Nanobody variants against a DUF2087 domain-containing protein

The nanobody covers a surface of helices and adjoining loops on a DUF2087 domain-containing protein from Mycoplasmatota, where aliphatic side chains lie among polar and charged ones. All structures and outcomes described here come from computation, not measurement.

Target sequence: MMKFDISEIDKEEAVKRYVESISPLKLKVFPKKEKQKVILLQLIIQLFDQKMKYNESEINDILKPVYNDYVIIRRYLVDYKFLGRLDNGKLYWVEDRKEI

Starting nanobody: QVQLVESGGGSVQAGGSLRLSCAASGYTGSVKTMGWFRQAPGKEREGVAALIIFVRDGYYADSVKGRFTVSLDNAKNTVYLQMNSLKPEDTALYYCAAKTVMRDNPLDPSSYDYWGQGTQVTVSA

Numbering is sequential along each chain, not by antibody convention, and residues belong to the binder unless assigned to the target. Initially, CDR2 faces target K11, Q42, L43 and Q46 in the helices and target I22 and S23 in a loop. CDR1 reaches target Q46, while CDR3 lies mainly along target L43 to D49. Each variant is built on and compared with the baseline, the best design so far.

1. K32F/V101R comes out far behind the starting design in the prediction. Originally, K32 in CDR1 rests on target Q46, and V101 in CDR3 on target L47 and D49. The variant cannot be placed reliably on the target, so its contacts are unknown and neither mutation can be singled out.

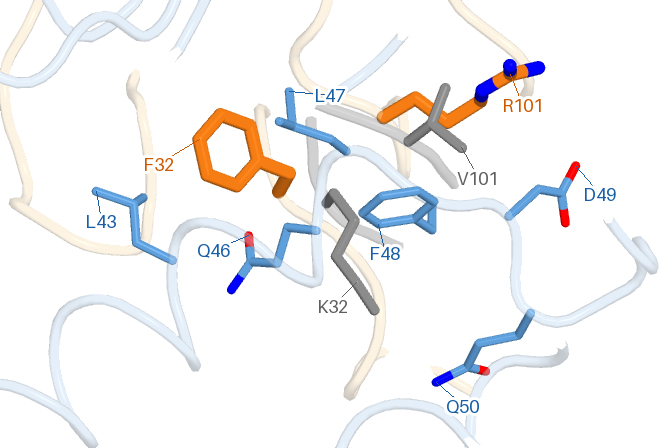
K32F/V101R near target Q46, L47 and D49, with old side chains in gray, new ones in orange and target residues in blue. Dashes in these pictures mark polar contacts in a single prediction; a bond that most other predictions lack is treated as absent in the text.

2. K32R is predicted to be beneficial and enters the baseline. Arginine lies against target Q46 as lysine did, while M102 loses contact with target L25. The broader guanidinium group may suit this polar spot, but the contacts do not explain the gain.

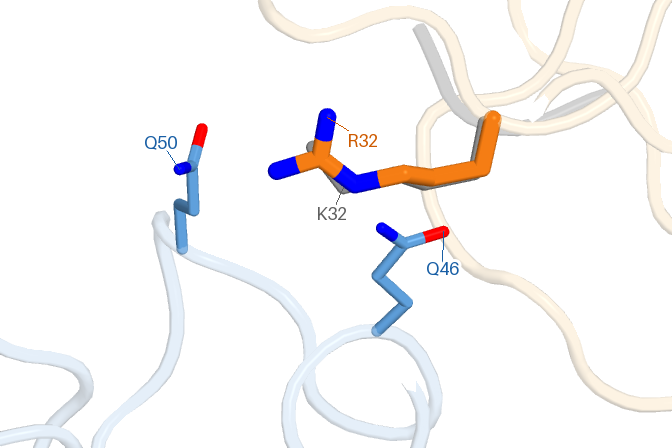
K32R beside target Q46 and Q50.

3. R103K/D104N, in CDR3, falls behind in the prediction. R103 hydrogen-bonds to the backbone of target L47 and lies against target L47 and I62, whereas lysine only grazes the leucine. Position 104 skims target S23 in either form. The lost arginine contacts are a plausible cause, although the mutations are not separated.

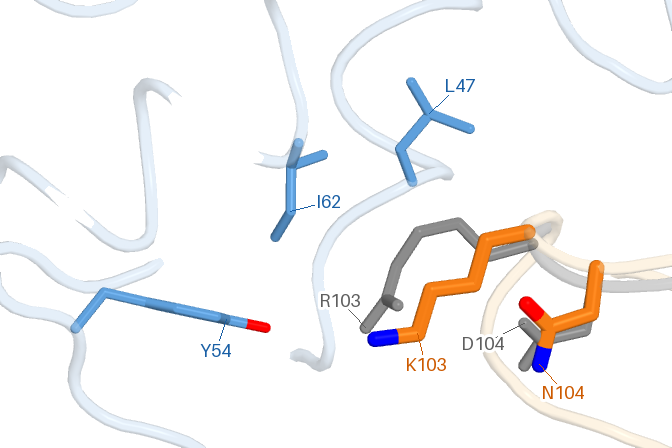
R103K/D104N with target L47, Y54 and I62.

4. V55A/P106E is predicted to be deleterious. In CDR2, V55 spans target V15 and I22, but alanine reaches only the former. In CDR3, E106 hydrogen-bonds to target S23, which proline hardly met. The new bond may be too little to offset reduced nonpolar contact or the loss of proline's rigidity.

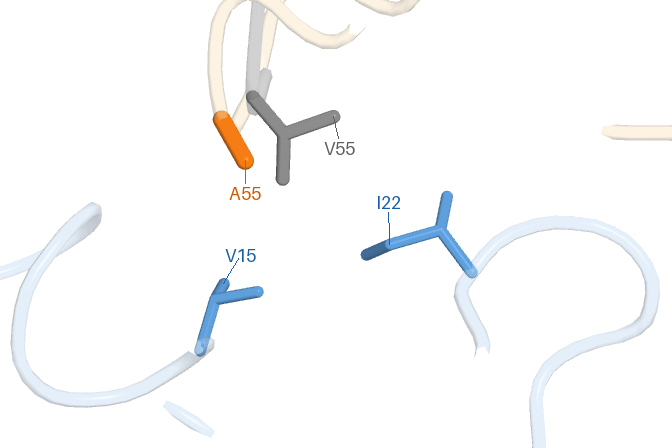
V55A beside target V15 and I22.

5. R32V/V101P carries a large predicted penalty. V32 still meets target Q46, though without a charge. V101 sat against target L47 and D49, whereas proline only brushes that stretch. Looser packing, a constrained CDR3 backbone and removal of the arginine could each contribute.

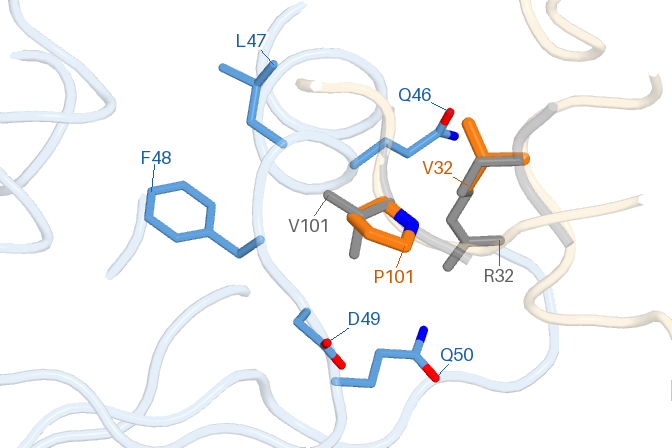
R32V/V101P along target Q46 to Q50.

6. F54Q is predicted to be strongly deleterious. The CDR2 phenylalanine nestles among target K11, Q42, L43 and Q46, and with glutamine no dependable binding mode emerges. As the mutation stands alone, it suggests that this helical patch needs a large hydrophobic group to cover the leucine and the carbon stems of its polar neighbours.

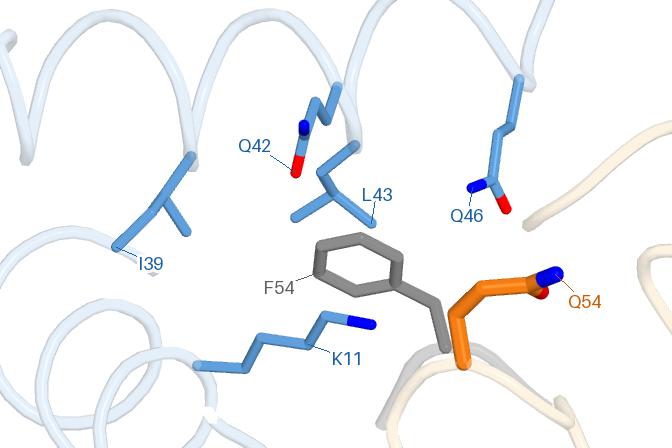
F54Q, overlaid on the earlier design's pose, with target K11, Q42, L43 and Q46.

7. D57I/K99M comes out ahead in the prediction, and both mutations are carried forward. D57 in CDR2 had no stable partner, while isoleucine makes a nonpolar contact with target I22. Position 99 in CDR3 has no lasting target contact in either form. Elsewhere, the F54 backbone gains a hydrogen bond to target K11, R56 meets target E8 and V101 meets target F48, while R103 releases target L47 and I62. The isoleucine pairing is a likely contributor, but an indirect effect of M99 remains possible.

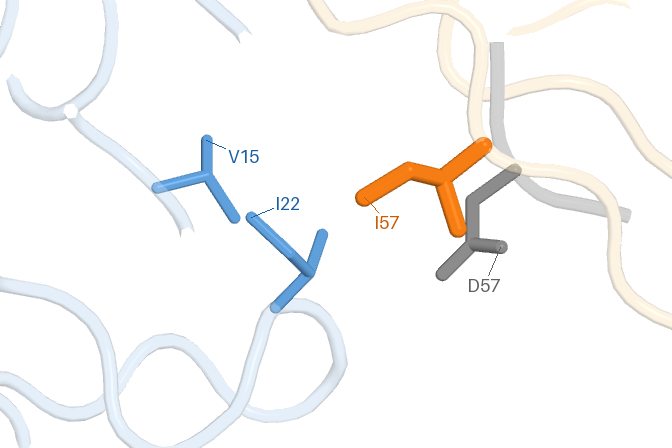
D57I beside target V15 and I22.

8. S30I/Y114N is predicted to be neutral, and the baseline is kept. In CDR1, I30 settles against target Q50, which serine only grazed. In CDR3, N114 gives up tyrosine's faint contact with target K51, and elsewhere F54 loses target Q46. These changes may be minor or may cancel.

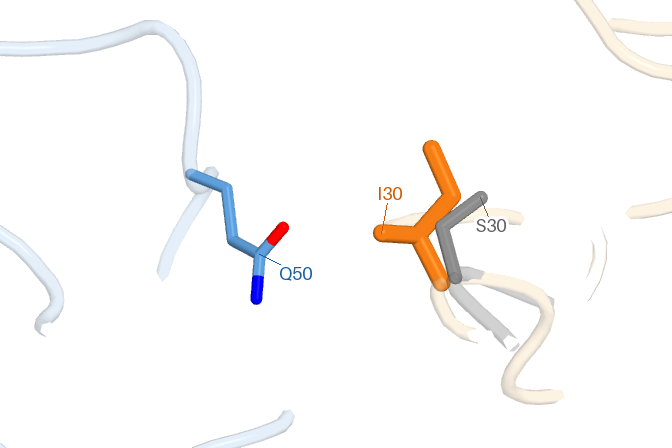
S30I beside target Q50.

9. I52V/I57L finishes about level with the baseline in the prediction and is not retained. Both CDR2 positions stay against target I22, while F54 exchanges target Q46 for target I39. The loop isoleucine appears to accept aliphatic partners of somewhat different shapes.

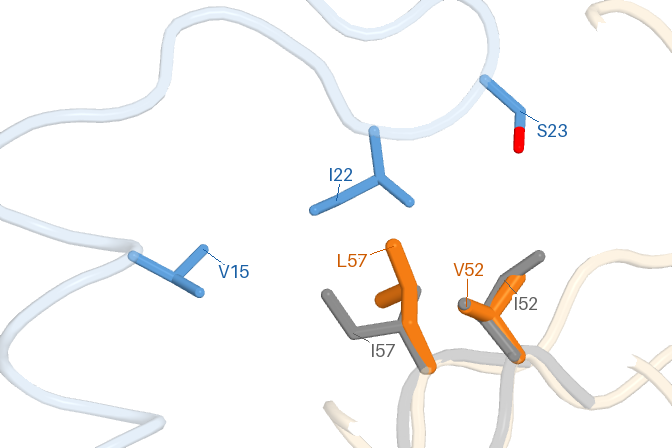
I52V/I57L with target V15, I22 and S23.

10. With I52V/F54P, the design drops far behind in the prediction. I52 previously met target I22 and F54 occupied the helical patch, but the variant has no reliable placement. Since I52V is tolerated in variant 9, proline is the likelier cause: it removes the aromatic ring and restricts a backbone that hydrogen-bonded to target K11.

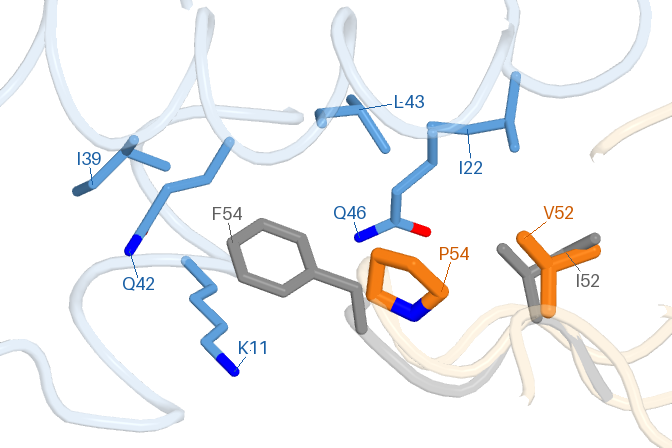
I52V/F54P, overlaid on the earlier design's pose, with target K11, I22, L43 and Q46.

11. F54L/I57V is predicted to be deleterious. L54 keeps the backbone hydrogen bond to target K11 and still meets target Q42, L43 and Q46, but no longer lies against the lysine. V57 remains on target I22. Leucine may fill the patch less fully than phenylalanine, though the smaller valine could also have a cost.

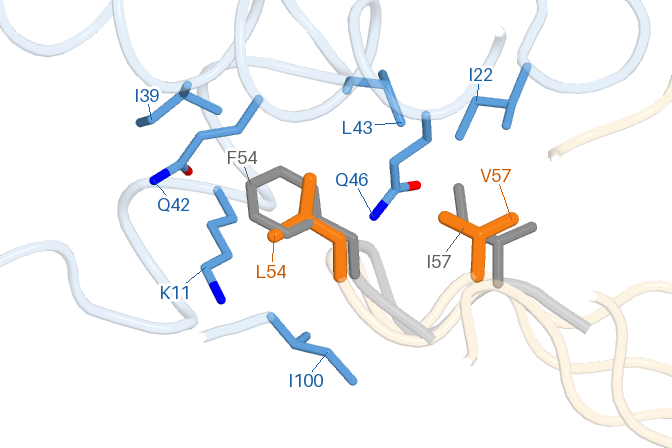
F54L/I57V with target K11, I22, Q42, L43 and Q46.

12. For I52F/I57E, the predicted loss is large. F52 keeps target I22 and adds target S23, whereas E57 scarcely reaches target I22. The hydrogen bond from F54 to target K11 disappears, as does the contact of Y59 with target S23. A carboxylate is probably a poor partner for isoleucine, consistent with the unengaged D57 earlier, and the bulkier F52 may displace its neighbours.

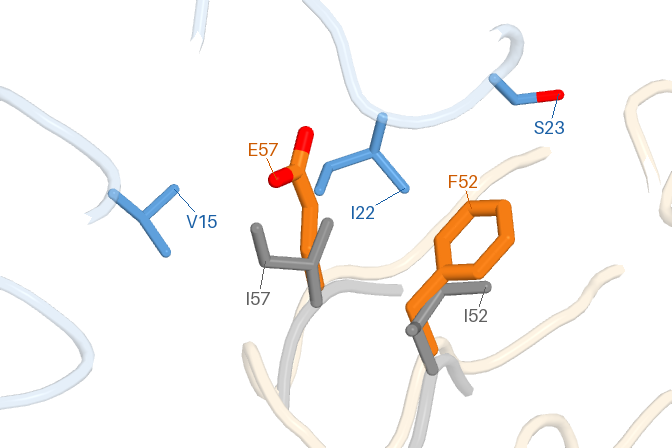
I52F/I57E with target V15, I22 and S23.

13. V101Y/M102D comes out far behind in the prediction. Tyrosine preserves the contacts with target L47, F48 and D49. Aspartate retains the main-chain hydrogen bond and packing with target Q46 but loses methionine's contacts with target L25, L43 and L47. A charge beside these leucines is probably costly, although tyrosine's bulk may also matter.

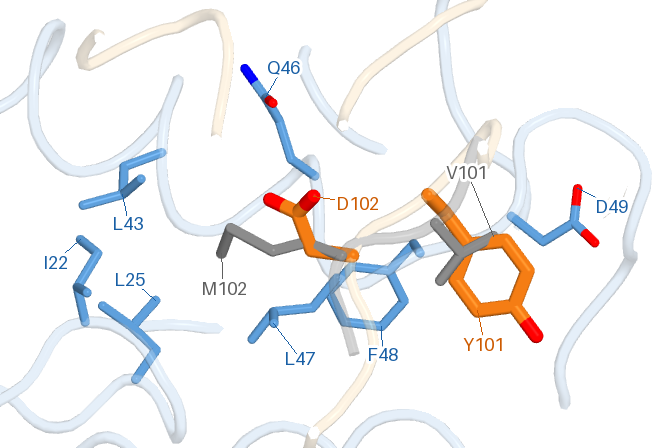
V101Y/M102D with target L25, L43 and Q46 to D49.

14. G58T/M102L is predicted to be beneficial and becomes the baseline. L102 keeps the main-chain hydrogen bond to target Q46 and rests on target Q46 and L47, without methionine's reach to target L25 and L43. Position 58 in CDR2 has no persistent target contact before or after. I52 leaves target I22, and R56 loses its salt bridge to target E8. The contacts do not account for the gain; either new residue might help by being less flexible than its predecessor.

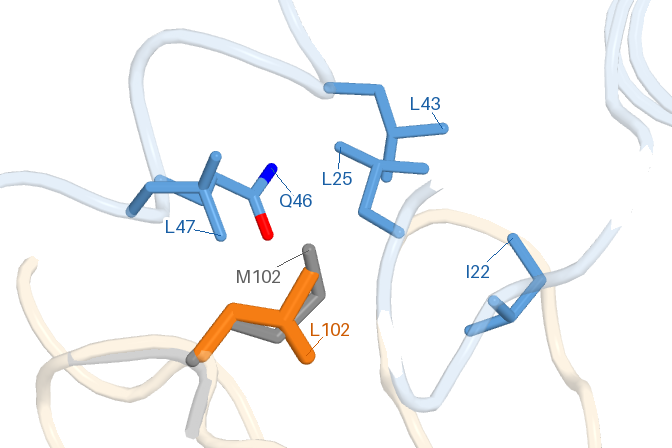
M102L with target L25, L43, Q46 and L47.

15. R32L/D104L is predicted to be strongly deleterious. The leucines keep their predecessors' partners, target Q46 and P24 respectively, and CDR2 even gains contact with target I39 and L43, so the contacts offer no explanation. Both mutations replace a charge with a hydrophobic group, which may be unfavorable if these sites remain exposed to water.

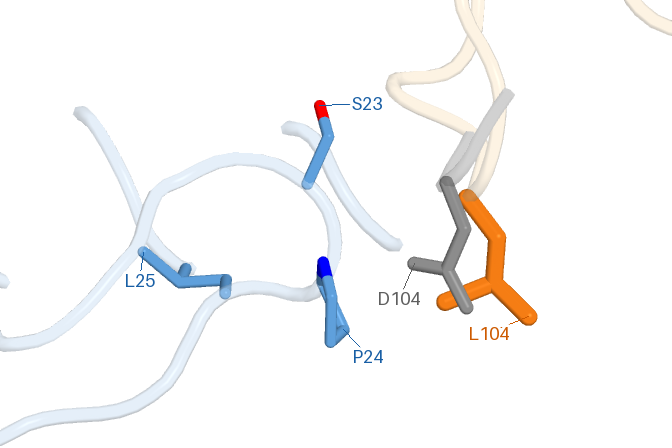
D104L beside target S23, P24 and L25.

16. S30Q/L102V trails the baseline by a wide margin in the prediction. Position 30 only brushes target Q50 in either form. V102 holds on to target Q46, hydrogen bond included, but loses target L47. The shorter, beta-branched side chain probably cannot reach that leucine, and a new bond from the R103 backbone to target S23 does not appear to compensate.

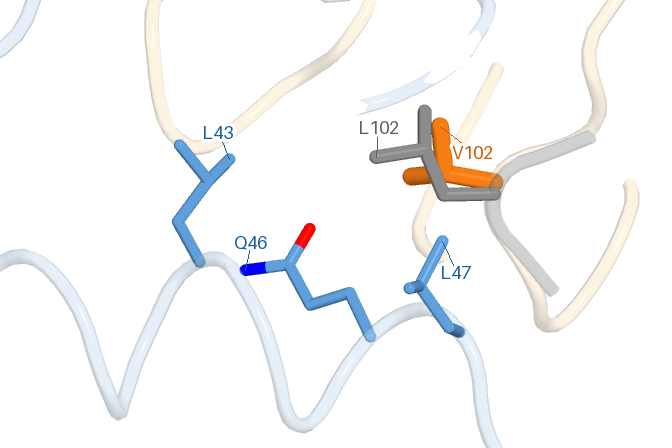
L102V with target L43, Q46 and L47.

17. F54W/V101A comes out behind in the prediction. Tryptophan adds contact with target I39 and a hydrogen bond to target Q42, but loses the backbone bond to target K11. Alanine keeps target D49 while giving up target L47 and F48. That aspartate gains a hydrogen bond from T100 but also has the like-charged D113 nearby. Lost CDR3 packing, repulsion or an oversized ring could each be responsible.

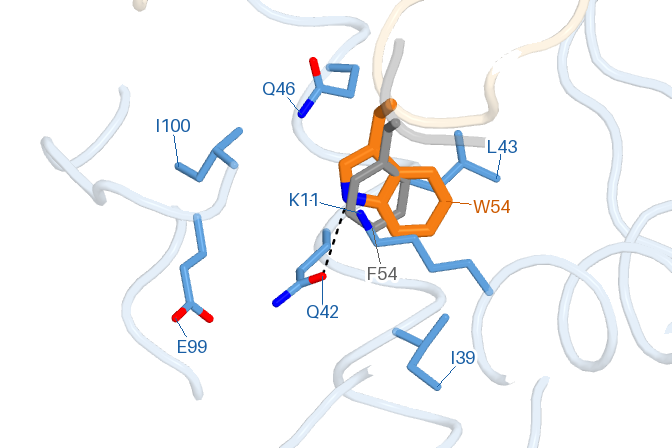
F54W with target K11, I39, Q42, L43 and Q46.

The best design overall is variant 14, which carries K32R/D57I/G58T/K99M/M102L. It comes out far ahead of the starting nanobody in the prediction, and its interface is modelled with confidence.

Final nanobody: QVQLVESGGGSVQAGGSLRLSCAASGYTGSVRTMGWFRQAPGKEREGVAALIIFVRITYYADSVKGRFTVSLDNAKNTVYLQMNSLKPEDTALYYCAAMTVLRDNPLDPSSYDYWGQGTQVTVSA

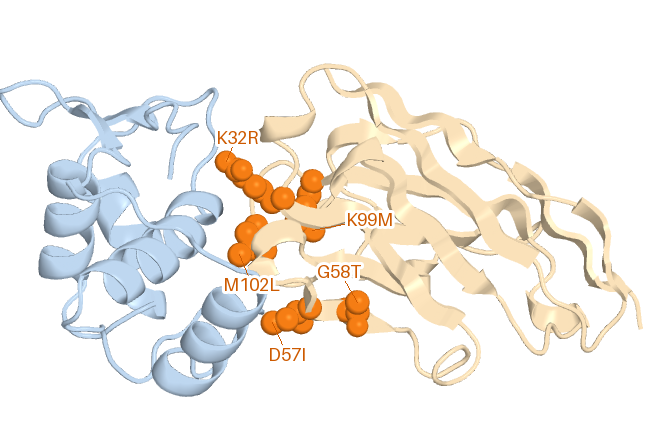
The final complex, with the target in pale blue, the binder in pale orange and side chains that differ from the start as orange spheres.

Against this target, the predictions favor closely fitted hydrophobic side chains in CDR2 and CDR3, supported by backbone hydrogen bonds. In CDR2, they favor phenylalanine at 54, lying among target K11, Q42, L43 and Q46. An aliphatic residue at 57, isoleucine or probably leucine, covers target I22, while V55 covers target V15 and Y59 hydrogen-bonds to target S23. In CDR3, the preferred design has valine at 101 against target L47, F48 and D49, and leucine at 102, long enough to reach target L47 while its backbone bonds to that of target Q46. In CDR1, arginine is favored over lysine at 32, beside the same glutamine. T58 and M99 accompany gains, but their own contributions are unknown.

The predictions most clearly disfavor glutamine at 54. On the less direct evidence of paired mutations, they also argue against proline at 54 or 101, acidic residues at 57 or 102, shorter side chains at 55, 101 or 102, and hydrophobic replacements at 32. Added contacts alone do not reliably improve predicted binding, particularly when the nonpolar surface around target I22 or L47 is left less well covered.